The target is the endoribonuclease YbeY.

Target sequence: MNKYSVKLDLFKNKDSRIPSKKHFKNLVQIISNIQKKSIFVSIKCVKKIEMIRLNKLYRNINKETNILAFPFKGPIVNQELKNFVGDLAICYETVIQEAIQGNKSILYHFSHIIIHGILHLIGFDHLNNSSAKKMESLERKILLILD

Starting binder: MTKAQLKIAKNNPWYRTLKRRAKALEKAIASGELSPEELKAYKEQYKKLKAILEDPELLKIWADDEEDDDD

Predicted complex (target, then binder):
Amino acid sequence: MNKYSVKLDLFKNKDSRIPSKKHFKNLVQIISNIQKKSIFVSIKCVKKIEMIRLNKLYRNINKETNILAFPFKGPIVNQELKNFVGDLAICYETVIQEAIQGNKSILYHFSHIIIHGILHLIGFDHLNNSSAKKMESLERKILLILD
Amino acid sequence: MTKAQLKIAKNNPWYRTLKRRAKALEKAIASGELSPEELKAYKEQYKKLKAILEDPELLKIWADDEEDDDD
Repeated sequence: MNKYSVKLDLFKNKDSRIPSKKHFKNLVQIISNIQKKSIFVSIKCVKKIEMIRLNKLYRNINKETNILAFPFKGPIVNQELKNFVGDLAICYETVIQEAIQGNKSILYHFSHIIIHGILHLIGFDHLNNSSAKKMESLERKILLILD
Repeated sequence: MTKAQLKIAKNNPWYRTLKRRAKALEKAIASGELSPEELKAYKEQYKKLKAILEDPELLKIWADDEEDDDD
């Protein structure tokens, strides 16, 4: 197989509104192919109570957010973390609320949030207009491939 | 929080994943291979992960967490 390798550790409950592991892995694979980079990512779908506490401890912000990214960079001295880019905590309750309030497909909005999180883990940012436009353009490209 | 609850929380797969990441950061910090800027960033990330892993409220959540299955 000549594809770049992807690995996904996914921790989610059985809420049917959360996308399947196959869907999450497909998103990682699309990003991996475009970036020509093998990607190992860990994702947990969390409830609001867990996200609020994580966000307080990690960013000192005392409220939930839709996604929180824990990048991992630097020398890998453990083979099991080969290609590891970091962890994402996704507040699935918040993502679903946002989709409903914005009249968006839940699957589409989840996909956009996951793509955004993975791009942050691999080094994209939106700190200025130029980097924001690059990141948004790539997000749109990935979403079009997914459709 | 009881010793039994703590043991359940520390067996949570998400806790174990984050713990593994903290151990990897600790090993990289000790490796002598990081630039001063990388070392500072890794030490800060390690400190945050340790705070998360030791937080009583998160440990309670993880002790009560539903089994997650990726069939």

All structures and outcomes here are computational predictions, judged at the binding interface rather than measured.

Q: What does Q45W/K48V do in the binder's third helix?

A: The mutant ranks about level with the starting design, which remains the baseline. Gln45 and Lys48 give up hydrogen bonds to the backbone of the target's Pro71 and Tyr58. Trp45 instead lies against Tyr58 and Phe70, and Val48 still touches Tyr58, so nonpolar contact may offset the lost bonds.

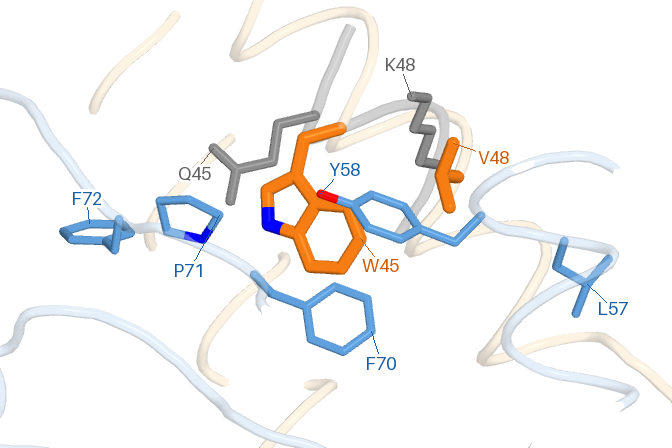
Q45W/K48V near target Tyr58, Phe70 and Pro71, with old side chains gray, new ones orange and target residues blue. Here and below, any dashes link polar atoms that lie close in one sampled model; the text counts only contacts that most of the models share.

Q: How does W14F/L58V, in the second and fourth helices, compare?

A: It is a poorer predicted binder. Phe14 keeps tryptophan's partners, the target's Phe11 and Lys44, but the shorter Val58 loses Leu54 and Leu57, retaining only Arg53. The binder's Arg20 also loses its salt bridge to Glu80. Either mutation could be responsible.

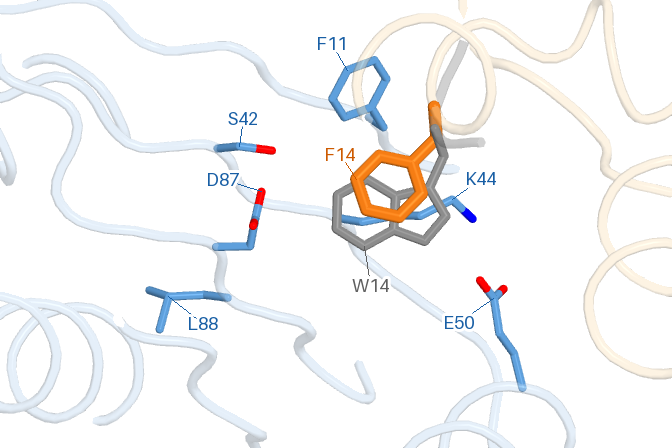
W14F beside target Phe11 and Lys44.

Q: And W14Y/K48I?

A: This mutant ranks better and becomes the baseline. Tyr14 still meets the target's Phe11 and Lys44, while Ile48 rests on Tyr58 without lysine's hydrogen bond. Elsewhere, the binder's Ala24 gains a backbone hydrogen bond to Asn78. A hydrophobic side chain plausibly suits the Tyr58 ring, but neither mutation can take sole credit.

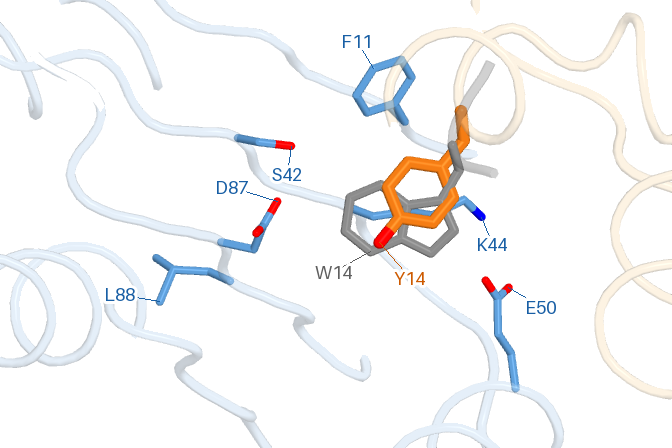
W14Y with target Phe11 and Lys44.

Q: What follows from T17I/Q45W, in the second and third helices?

A: The pair is predicted to be severely damaging. Ile17 touches the target's Phe11, as threonine does. In this baseline Gln45 hydrogen-bonds to the Lys73 backbone; Trp45 loses that bond and sits against Phe70 and Phe72. Since Q45W is tolerated alongside K48V, its cost may depend on context, or Ile17 may be responsible.

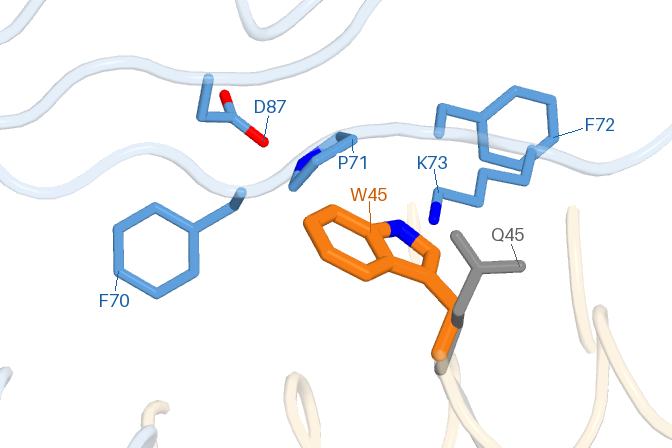
Q45W near target Phe70, Phe72 and Lys73.

Q: What about T17L/D71N, which also changes the binder's last residue?

A: It is predicted to be tolerated, with no gain, so the baseline stands. Leu17 keeps the target's Phe11 and reaches Asp9, while neutral Asn71 loses aspartate's salt bridge to Lys21. That terminal charge pair seems dispensable, unless the leucine compensates.

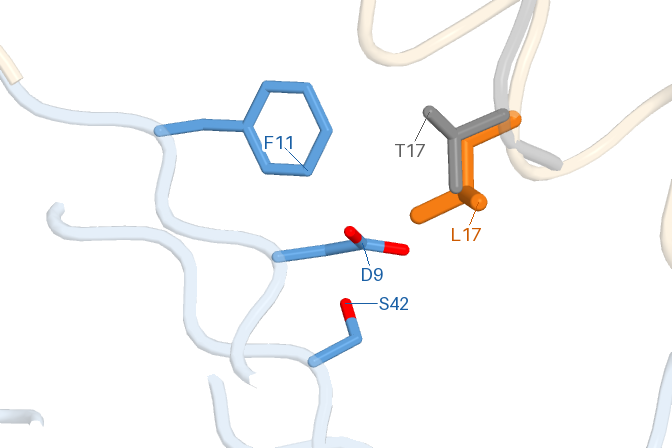
T17L beside target Asp9 and Phe11.

Q: How does A28V/D55W fare?

A: It is expected to reduce affinity sharply. Val28 makes fuller contact with the target's Val77 than alanine does, but the binder's Tyr42 loses Val77 and Leu81. In the loop before the fourth helix, Trp55 trades a salt bridge to Arg53 for contact with Arg53, Lys56 and Leu57. A bulky ring may suit this positive patch poorly, though Val28 could also disturb the packing.

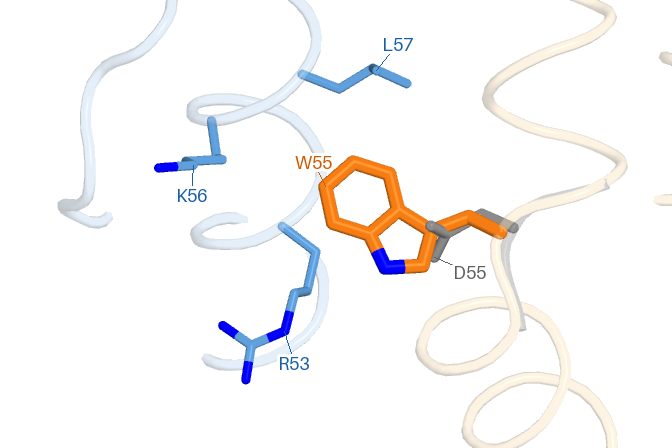
D55W with target Arg53, Lys56 and Leu57.

Q: What happens with Y14I/L18Q, both in the second helix?

A: The mutant ranks far worse. Ile14 keeps the target's Lys44 but loses Phe11, while position 18 hardly reaches the target as either residue. The binder shifts, and its Thr17 leaves Phe11 too. This suggests that a ring at 14 helps seat the helix, although polar Gln18 may contribute to the loss.

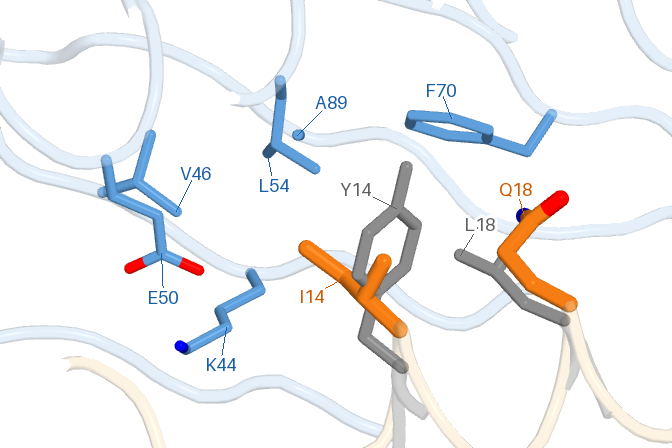
Y14I/L18Q near target Lys44 and Phe70, with the old binder laid onto the new pose.

Q: Does I48Y/D65N change the ranking?

A: Not appreciably, and the baseline stays. Tyr48 extends from the target's Tyr58 to Leu57 and Phe70. Asn65, in the binder's tail, loses the salt bridge to Lys44 but also removes a negative charge near Glu50. Those gains and losses may cancel.

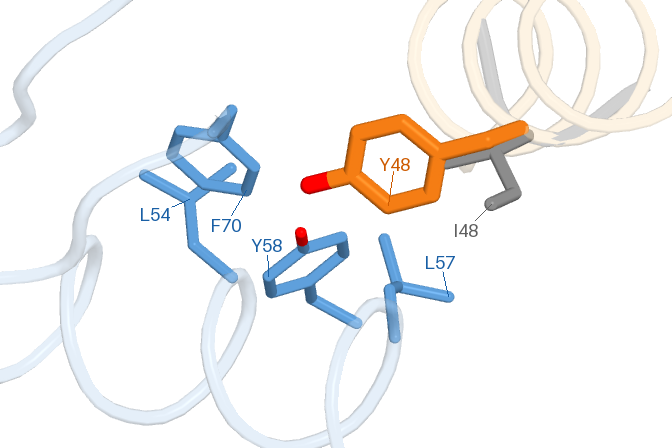
I48Y among target Leu57, Tyr58 and Phe70.

Q: Where does Y14F/Q45M land?

A: It is computed to be unfavorable. Phe14 retains the target's Phe11 and Lys44, whereas Met45 keeps Phe72 but cannot make glutamine's hydrogen bond to the Lys73 backbone. Both mutants carrying Phe14 rank worse, hinting that a polar group on the ring helps, though the contacts do not show how.

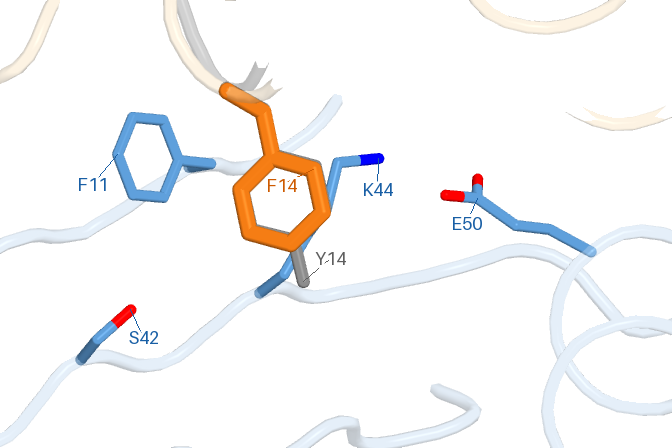
Y14F next to target Phe11 and Lys44.

Q: What is the effect of L18M/E38S, in the second and third helices?

A: Predicted binding is essentially unchanged, and neither mutation is kept. Met18 only grazes the target's Ser42 and Asp87, staying peripheral like leucine. Ser38 touches Pro75 as glutamate does, so that contact apparently needs no charge.

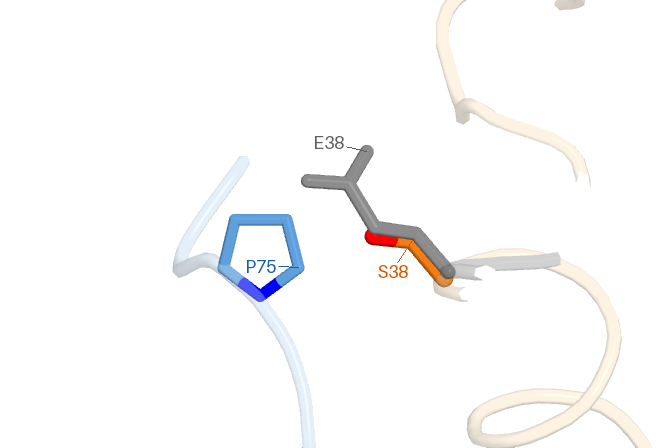
E38S beside target Pro75.

Q: And L58Y/E67I, in the fourth helix and tail?

A: The pair is computed to be neutral, leaving the baseline in place. Tyr58 of the binder keeps the target's Arg53 and Leu54 and gains a hydrogen bond to Glu50, while the binder's Trp62 loses its own. Ile67 touches Phe11 and Lys44 but forfeits a Lys44 salt bridge and a bond to the Lys12 backbone. Contacts seem to be exchanged without net benefit.

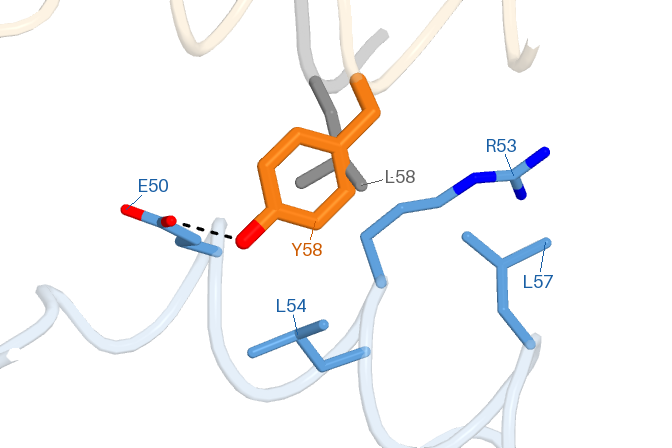
L58Y with target Glu50, Arg53 and Leu54.

Q: How does T17Y/W62R compare?

A: It is a much poorer predicted binder. Tyr17 keeps the target's Phe11, reaches Ser42 and hydrogen-bonds to Asp87. Arg62 replaces tryptophan's hydrogen bond to Glu50 with a salt bridge, but brings positive charge close to Lys44. The binder shifts, and repulsion or the bulk of Tyr17 may outweigh the new bonds.

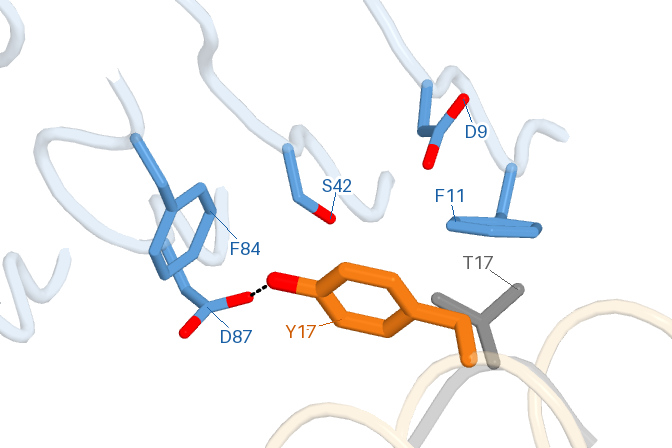
T17Y near target Phe11, Ser42 and Asp87.

Q: What does E33I/L58V do?

A: It ranks alongside the baseline and is not carried forward. Ile33, in a binder loop, settles against the target's Val77, which glutamate scarcely reaches. Val58 again loses Leu54 and keeps Arg53. This points toward Phe14 as the trouble in W14F/L58V, although Ile33 could be masking a cost here.

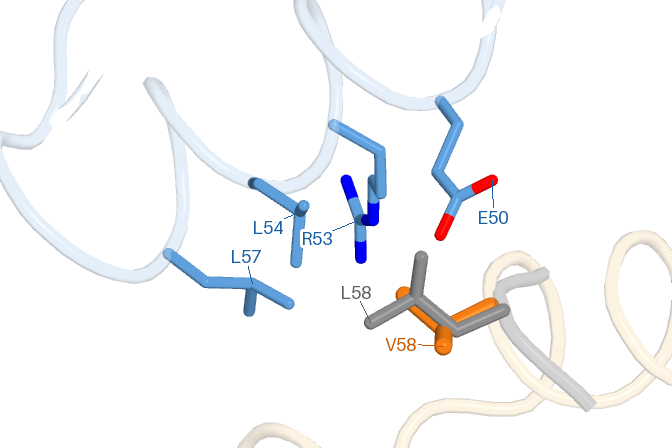
L58V near target Arg53 and Leu54.

Q: What comes of A24I/D65E, in the second helix and tail?

A: It is expected to enhance affinity and becomes the baseline. Ile24 lies against the target's Asn78, Glu80 and Leu81, though alanine's backbone hydrogen bond to Asn78 is gone. Glu65 preserves both the Lys44 salt bridge and the proximity to Glu50. Fuller packing against the target loop is a plausible explanation, but the two mutations are not tested apart.

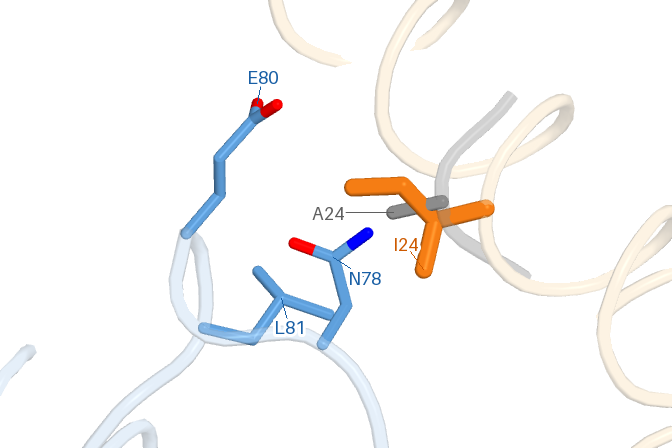
A24I against target Asn78, Glu80 and Leu81.

Q: What about D55E/D68N, both outside the binder's helices?

A: These mutations are predicted to be tolerated, without displacing the baseline. Glu55 keeps the target's Leu57 but loses the Arg53 salt bridge. Asn68 gives up its Lys12 salt bridge and moves to Phe11. Neither bridge looks essential, so losing the one to Arg53 probably cannot by itself explain A28V/D55W.

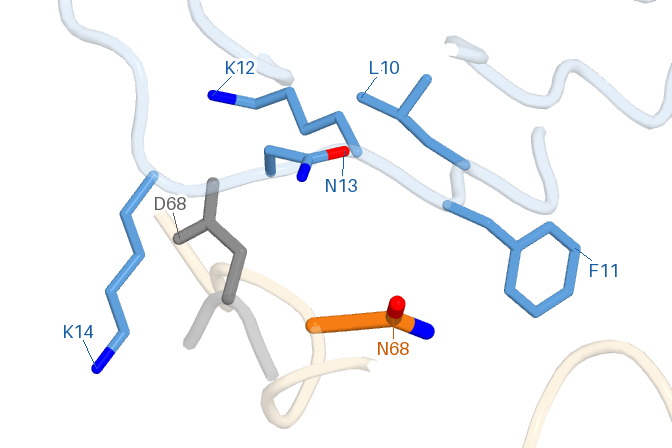
D68N near target Phe11, Lys12, Asn13 and Lys14.

Q: How does P13L/T17L fare in the second helix?

A: Its computed effect is negligible, so it is not adopted. Both leucines contact the target's Phe11, as proline and threonine do. Extra hydrophobic bulk around that ring seems to add little.

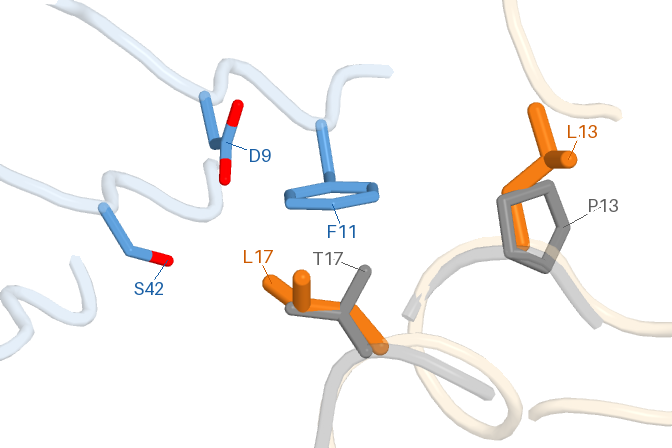
P13L/T17L beside target Phe11.

The best design carries W14Y/A24I/K48I/D65E and ranks better than the start.

Final binder: MTKAQLKIAKNNPYYRTLKRRAKILEKAIASGELSPEELKAYKEQYKILKAILEDPELLKIWADEEEDDDD

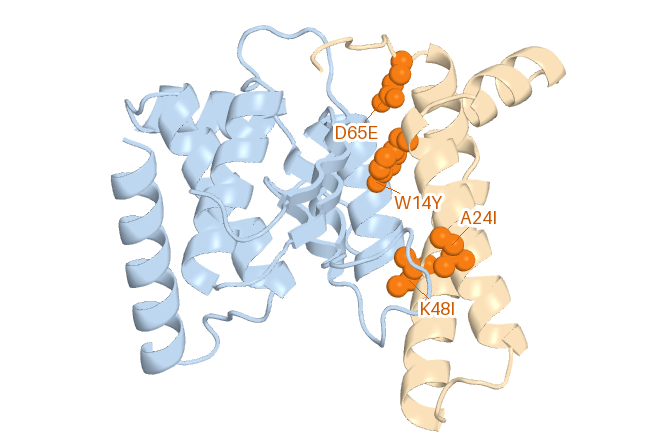
The final complex, with the target pale blue, the binder pale orange and side chains that differ from the start as orange spheres.

The predictions favor an aromatic residue at binder position 14, preferably tyrosine, against the target's Phe11 and Lys44, with threonine or leucine at 17. They favor hydrophobic side chains at 24, against the Asn78 to Leu81 loop, and at 48, against Tyr58. The binder's Leu25 and Tyr42 cover Phe72, and its Ile52, Leu58 and Ile61 cover the target helix around Leu54, though of these only Leu58 is varied. Glutamine is the safest choice at 45, where it bonds to the target's backbone. An acidic residue at 65 pairs with Lys44, but individual tail salt bridges appear expendable.

The predictions argue against losing the ring at 14 or reducing it to phenylalanine, placing tryptophan at 45 or 55, and combining tyrosine at 17 with a positive charge near Lys44. Because every mutant carries two mutations, these preferences remain inferences.